Biochemist: This site on an IS110 family transposase mixes greasy side chains with charged ones, so a minibinder has to cover hydrocarbon without cutting polar groups off from water or a partner.

The target is LDDNSPSKNDIKDAKVIAQLVKDGRYSVPNLLESVYAELRQGMTIHGWLTERLNRTKAKVHNWLDRYFPEFTDVFKSWEGQAALQVLSWKPLPYQLAGMNDDTILHEIKQGASRGVGPARVRDLKEAARTSMGIGTGARMAERELYLLLQEYHQLVQDIQRLEEELTELIQPIPG

The starting binder is DEEIERYLEAARKAGFSSSTIFMVRVLLEKHAENPSREYLELVALFMEDDLEEQAEEEEEANQ

Co-folded model of the target and the binder:
Amino acid sequence: LDDNSPSKNDIKDAKVIAQLVKDGRYSVPNLLESVYAELRQGMTIHGWLTERLNRTKAKVHNWLDRYFPEFTDVFKSWEGQAALQVLSWKPLPYQLAGMNDDTILHEIKQGASRGVGPARVRDLKEAARTSMGIGTGARMAERELYLLLQEYHQLVQDIQRLEEELTELIQPIPG
Amino acid sequence: DEEIERYLEAARKAGFSSSTIFMVRVLLEKHAENPSREYLELVALFMEDDLEEQAEEEEEANQ
């Protein structure tokens, strides 16, 4: 824990600690071995879901680059509640540019209770009005994003449920 | 608690998968609440599994 290059020394320390524990105990109780088997497979599933989520996120980012690149100037993370509310409602610039500010603010607040006010709505409308995003193919652009966001939300939920299950499997063993 | 976060950050920098980081966090938090050698043994096993998988992937990529 004392090196000037902490990342490598931290790994060495962790591996040393793990090895010492392992060396002092060569057999795992039958109950623990059963839990380990479930945890290994759960970890494999978690990896598959995480990889799919990352690819879905990349596709959403690519969608934004094509159809509404200025969106991330207004919402730094498109995964925030307010940003997702807009993307699930009216994701294309032409849909927002001429819309009444109060209408936009009302809709955003349906998905986010704090952190969004009239200034953010004005920024969003200005981004939409001056957008360099593709202006054609709107119907399929909306369909594409809708499907991507459905998959995104399902994967987030599946990962969360899996993590809860894995955490429950690690509960203390009754003595 | 701050020690756990420091350890996990080092593991992320070392290239352990996000799945491994998740599991190690849960195990270390359980250990902090109710110390048990079995939790640390599981940490070691999952970290070794990740390292072996990384080594196998590098070997396959170099073929």

How do they meet?

Structural biologist: Mainly through binder helices 2 and 3, which lie against target helices bearing Leu39, Met43, Leu166 and Ile170. All structures and outcomes here are computed, with none confirmed by experiment. Each candidate is compared with the template, the best design so far.

Biochemist: What comes of Asp1→Asn at the binder's tip, together with Glu38→Tyr in helix 3?

Structural biologist: Predicted affinity is higher, and both edits enter the template. Glu38 only grazes target Pro29, whereas Tyr38 rests on target Gln171 and Pro172 and hydrogen-bonds to the Gln171 backbone. Neither residue at position 1 makes steady contact, so the tyrosine is the likelier cause, though the edits are not separated.

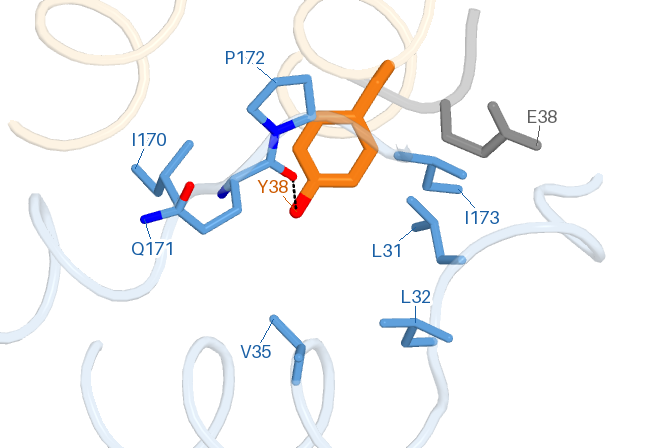
Glu38→Tyr, with the old side chain gray, the new one orange, and target residues, including Gln171 and Pro172, blue. Only one of the repeated predictions is pictured each time, with dashes for its possible hydrogen bonds; the text goes by what most predictions agree on, which may be fewer bonds.

Biochemist: And Phe22→Leu, in helix 2?

Structural biologist: A large predicted loss. Phe22 lies against target His46, Glu163 and Leu166; with leucine, the binder cannot be placed reliably. The broad ring may fill space that a smaller hydrophobic group cannot.

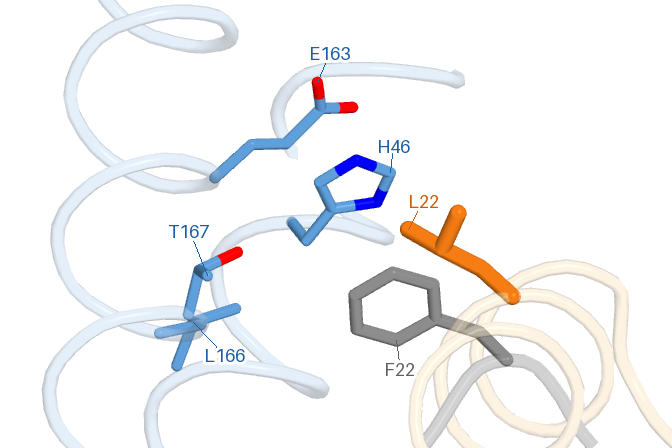
Phe22→Leu with target His46, Glu163 and Leu166.

Biochemist: What about Ala44→Arg, in helix 3?

Structural biologist: Predicted affinity is about the same, so alanine stays. It touches target Ile17 and Val21, while arginine keeps only Ile17. There seems to be room for a long side chain, but no reward.

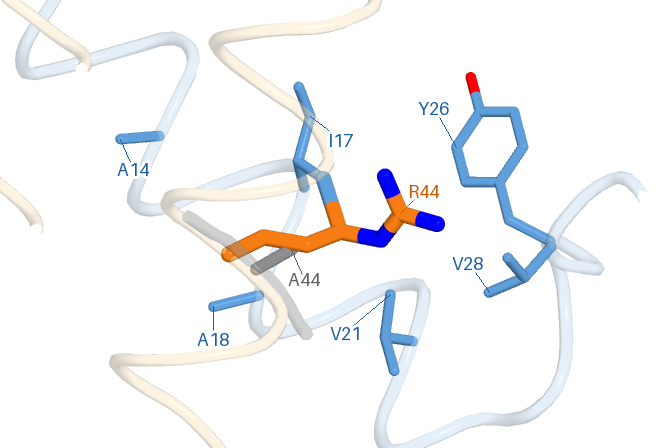
Ala44→Arg with target Ile17 and Val21.

Biochemist: How does Met23→Pro fare in helix 2?

Structural biologist: The modelled interface deteriorates sharply, leaving no trustworthy pose. Met23 nestles among target Leu39, Met43, Leu166 and Ile170. Proline lacks both its reach and a backbone amide hydrogen, so it probably empties that patch and disturbs the helix.

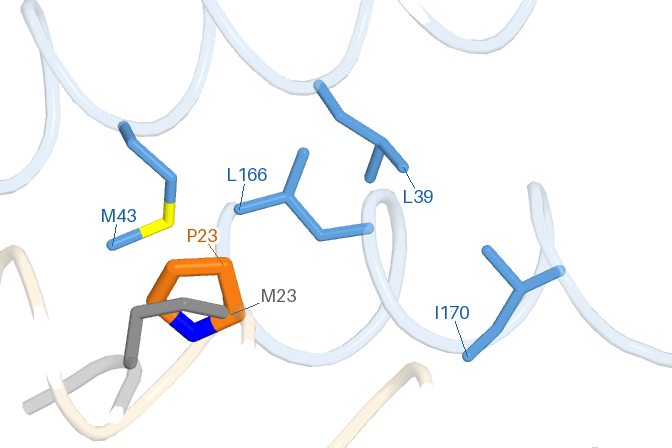
Met23→Pro with target Leu39, Met43, Leu166 and Ile170.

Biochemist: Suppose Val26→Trp in helix 2 accompanies Leu40→Ile in helix 3?

Structural biologist: Predicted affinity is much lower. Trp26 adds target Leu166 to valine's Thr167 and Ile170, and Ile40 settles on target Asp10 and Ala14, which leucine only brushes. But binder Ser19 loses its hydrogen bonds to target His46 and the Gly47 backbone. The bulky indole may displace helix 2, though neither edit can be blamed alone.

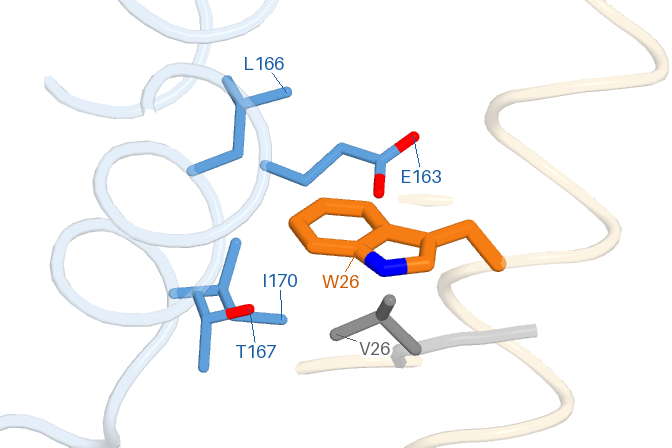
Val26→Trp with target Leu166, Thr167 and Ile170.

Biochemist: What does Glu41→Lys do in helix 3?

Structural biologist: It leaves predicted affinity essentially level, and the template stands. Glu41 touches and hydrogen-bonds to target Tyr26; lysine finds no steady partner, and the binder shifts. That bond appears dispensable.

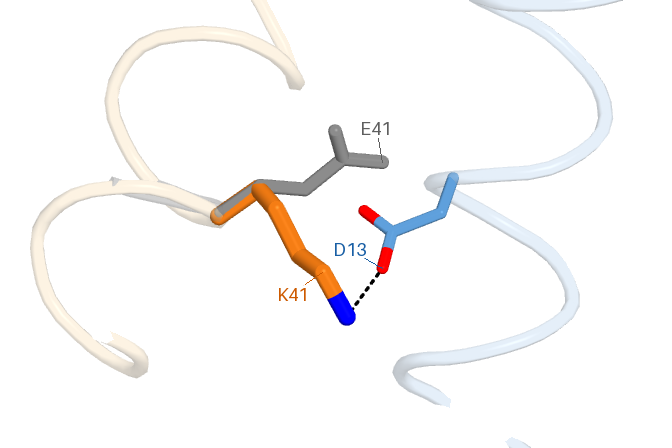
Glu41→Lys with target Asp13, the old binder overlaid on the new pose.

Biochemist: And Phe46→Ile, along the same helix?

Structural biologist: The modelled interface improves, and Ile46 is carried forward. Phenylalanine touches target Tyr36, Leu39, Arg40 and Met43; isoleucine keeps just Leu39 and Met43. Binder Tyr38 and Leu42 now reach target Ile170, although Phe22 and Val26 give up some packing. Perhaps the smaller side chain lets helix 3 settle better.

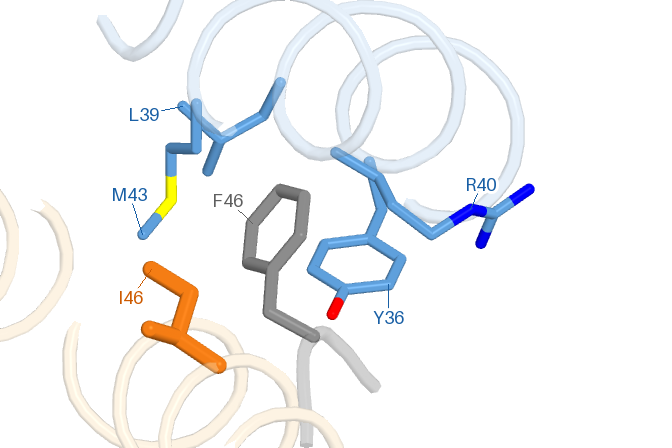
Phe46→Ile with target Tyr36, Leu39, Arg40 and Met43.

Biochemist: What happens with Tyr38→Asp?

Structural biologist: A predicted loss. Tyrosine covers target Leu32, Ile170 and Pro172 and hydrogen-bonds to the Ile170 backbone. Aspartate, in a shifted pose, meets Leu32 and Ile173 without that bond. A short carboxylate probably suits these nonpolar neighbours poorly.

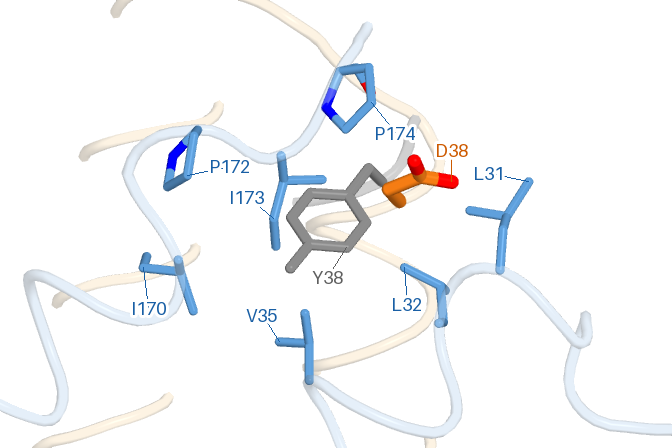
Tyr38→Asp with target Leu32, Ile170, Pro172 and Ile173.

Biochemist: And Leu45→Ser, also in helix 3?

Structural biologist: Predicted affinity hardly moves, so leucine remains. The pose shifts, but both residues touch target Tyr36 and hydrogen-bond to it through their backbone, which may explain why the larger side chain is unnecessary.

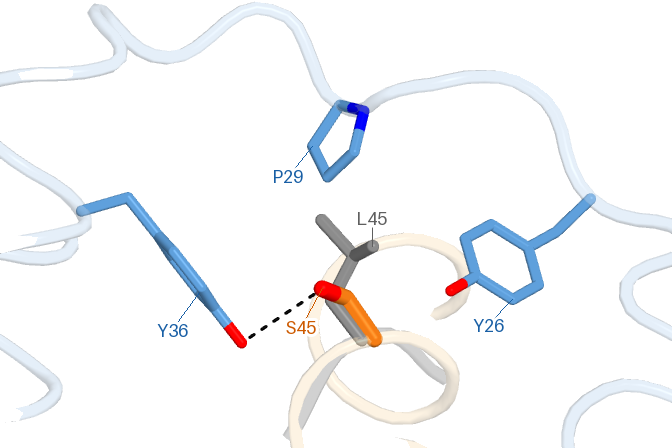
Leu45→Ser with target Tyr26, Pro29 and Tyr36, the old binder overlaid on the new pose.

Biochemist: How about Asp49→Asn, a turn further on?

Structural biologist: No appreciable predicted gain or loss, and aspartate stays. Its hydrogen bond to target Tyr36 gives way to glancing contact with Tyr36 and Arg40, suggesting that the bond contributes little.

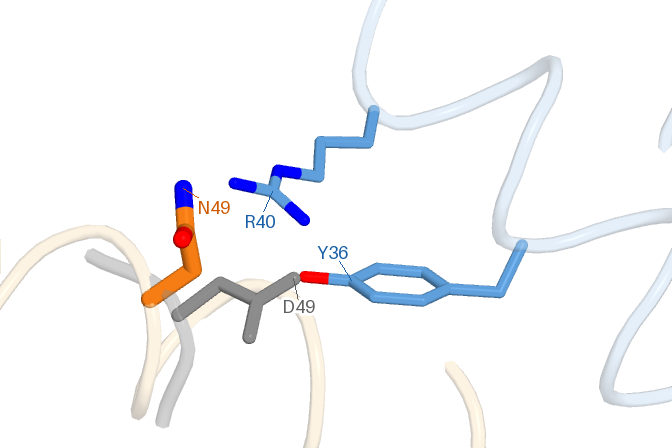
Asp49→Asn with target Tyr36 and Arg40.

Biochemist: What of Tyr39→Leu, in the binder's helix 3?

Structural biologist: A predicted gain, making this candidate the template. The side chain trades target Pro172 for Ile173, a natural partner for leucine. As the pose shifts, binder Phe22 regains target Leu166, and binder Val26 and Lys30 meet target Ile170, while Tyr38 lets go of Ile170 and Pro172. The benefit may come from reseating helix 2.

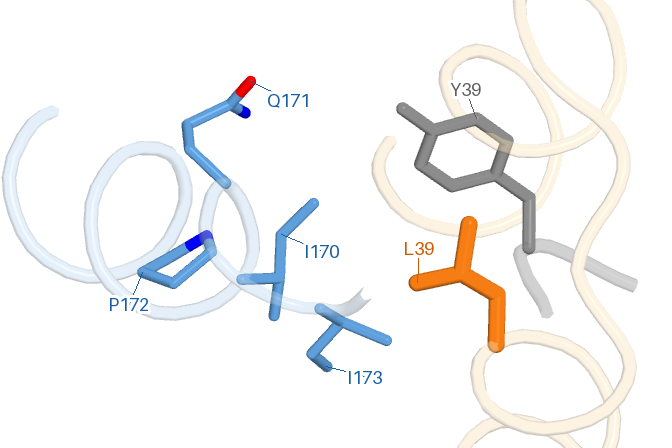
Tyr39→Leu with target Pro172 and Ile173.

Biochemist: And Lys30→Glu, in helix 2?

Structural biologist: Predicted affinity is far lower. Lysine lies along target Ile170 and Gln171; glutamate keeps only Ile170. The binder moves, and its Ser36 and Tyr38 lose hold of target Pro174. Shortening the side chain or reversing its charge may unsettle the grip on that loop.

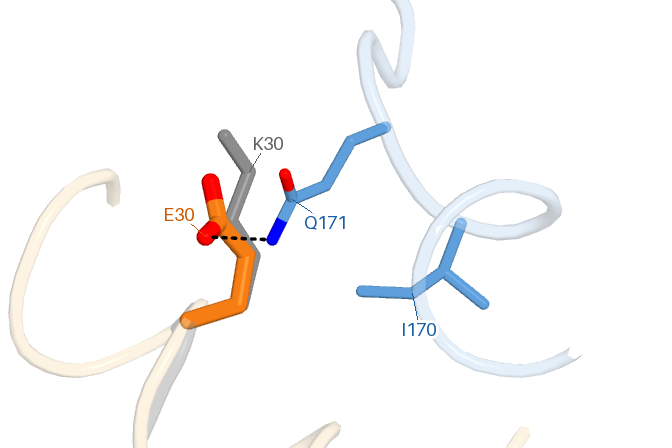
Lys30→Glu with target Ile170 and Gln171, the old binder overlaid on the new pose.

Biochemist: What does Tyr38→Asp do on this template?

Structural biologist: The modelled interface deteriorates. Tyrosine now spans target Leu32, Ile173 and Pro174, while aspartate retains only Leu32. Tyrosine is preferred even without its earlier hydrogen bond, which points to nonpolar coverage.

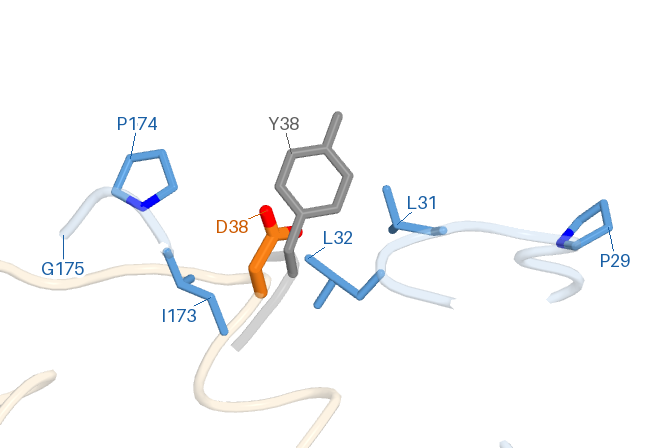
Tyr38→Asp with target Leu32, Ile173 and Pro174.

Biochemist: And Asp49→Asn in this setting?

Structural biologist: Predicted affinity is practically unchanged, and the template holds. Aspartate here hydrogen-bonds to target Tyr36 and forms a salt bridge with Arg40; asparagine hydrogen-bonds to Arg40. The charge seems optional, perhaps because pairing barely repays the cost of shedding water.

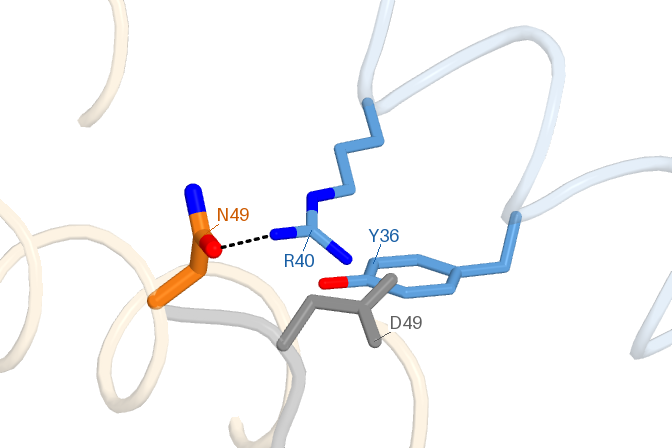
Asp49→Asn with target Tyr36 and Arg40.

Biochemist: What about the binder's Ala14→Leu, in helix 1?

Structural biologist: The modelled interface is no better or worse, so the edit is dropped. Neither side chain steadily touches the target, leaving the extra hydrocarbon no evident job.

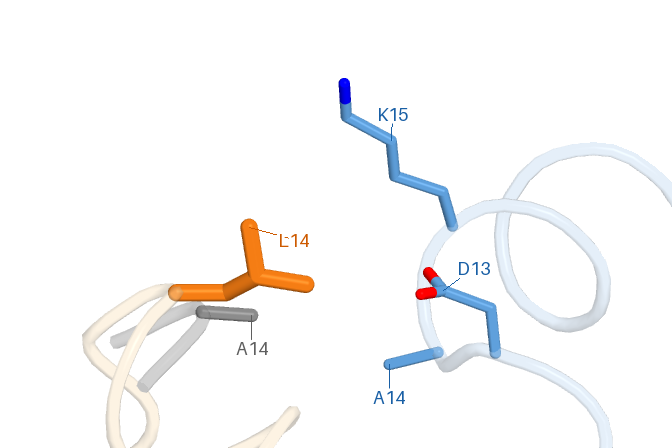
Binder Ala14→Leu with target Asp13, Ala14 and Lys15.

Biochemist: And next door, Lys13→Trp?

Structural biologist: Predicted affinity is similar, and lysine is retained. Neither residue has a lasting target contact, so the ring presumably has nothing to cover.

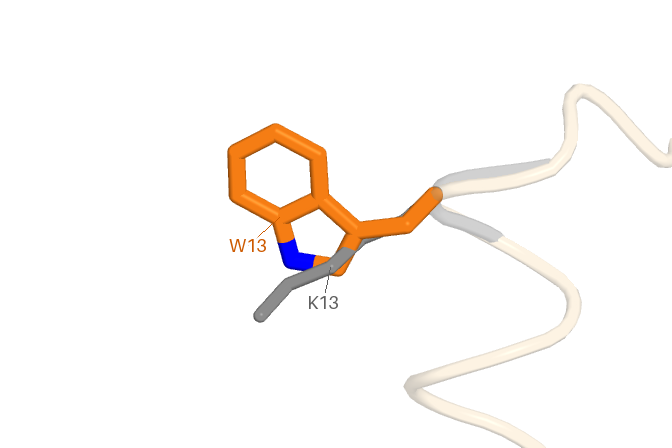
Lys13→Trp, the old binder overlaid on the new pose, with no target residue near enough to draw.

Biochemist: How does Leu45→Tyr turn out?

Structural biologist: It brings a predicted loss. Tyrosine keeps leucine's contact with target Tyr36 and adds Val28, but the pose shifts. Since serine is tolerated on an earlier template, excess bulk is a plausible cause, though the contacts alone do not explain it.

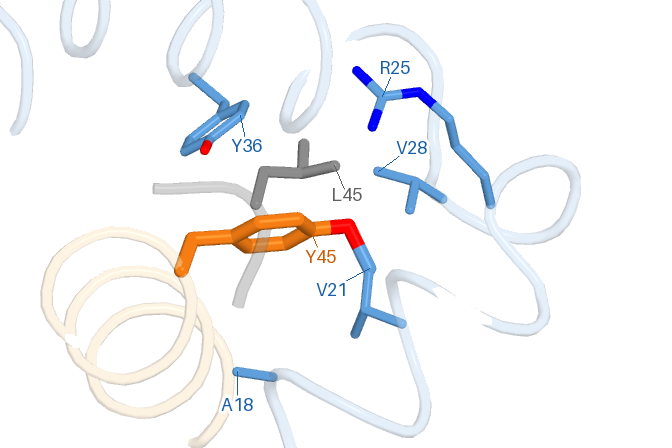
Leu45→Tyr with target Val28 and Tyr36.

Biochemist: And Ser36→Asp, in the loop before helix 3?

Structural biologist: The modelled interface deteriorates severely. Serine hydrogen-bonds to the backbone of target Pro174 and touches Gly175; aspartate holds neither, and the binder shifts. A hydroxyl can donate to a backbone carbonyl, whereas a carboxylate cannot, which may be the difference.

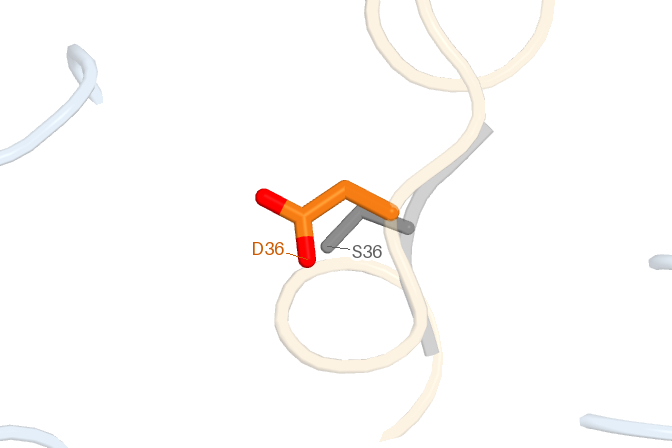
Ser36→Asp, the old binder overlaid on the new pose, with no target residue near enough to draw.

Biochemist: Which candidate is best overall?

Structural biologist: The one combining Asp1→Asn, Glu38→Tyr, Tyr39→Leu and Phe46→Ile. Its predicted affinity is far higher than the starting binder's, and its interface is confidently modelled.

Its sequence is NEEIERYLEAARKAGFSSSTIFMVRVLLEKHAENPSRYLLELVALIMEDDLEEQAEEEEEANQ

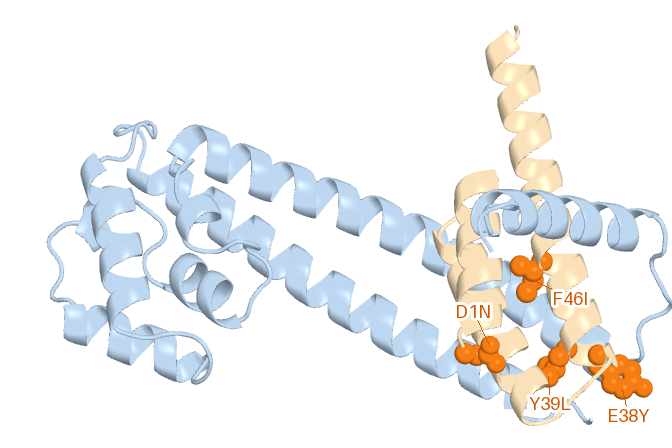
The final complex, target pale blue and binder pale orange, with side chains that differ from the start as orange spheres.

Biochemist: So what does this target want from a binder?

Structural biologist: The predictions favor a fitted hydrophobic centre: an aromatic ring at binder position 22, flexible methionine at 23, and compact branched residues at 46 and probably 26, together covering target Leu39, Met43, Leu166 and Ile170. Binder Ser19 supplies hydrogen bonds at one edge. Toward the target's terminal loop, they favor a small hydrogen-bond donor at binder position 36, an aromatic at 38, leucine at 39 and lysine at 30.

They disfavor acidic residues at 30, 36 and 38, leucine at 22, proline at 23, tyrosine at 45 and possibly tryptophan at 26. The edits at 13, 14, 41, 44 and 49 make little predicted difference, even where a hydrogen bond or salt bridge disappears.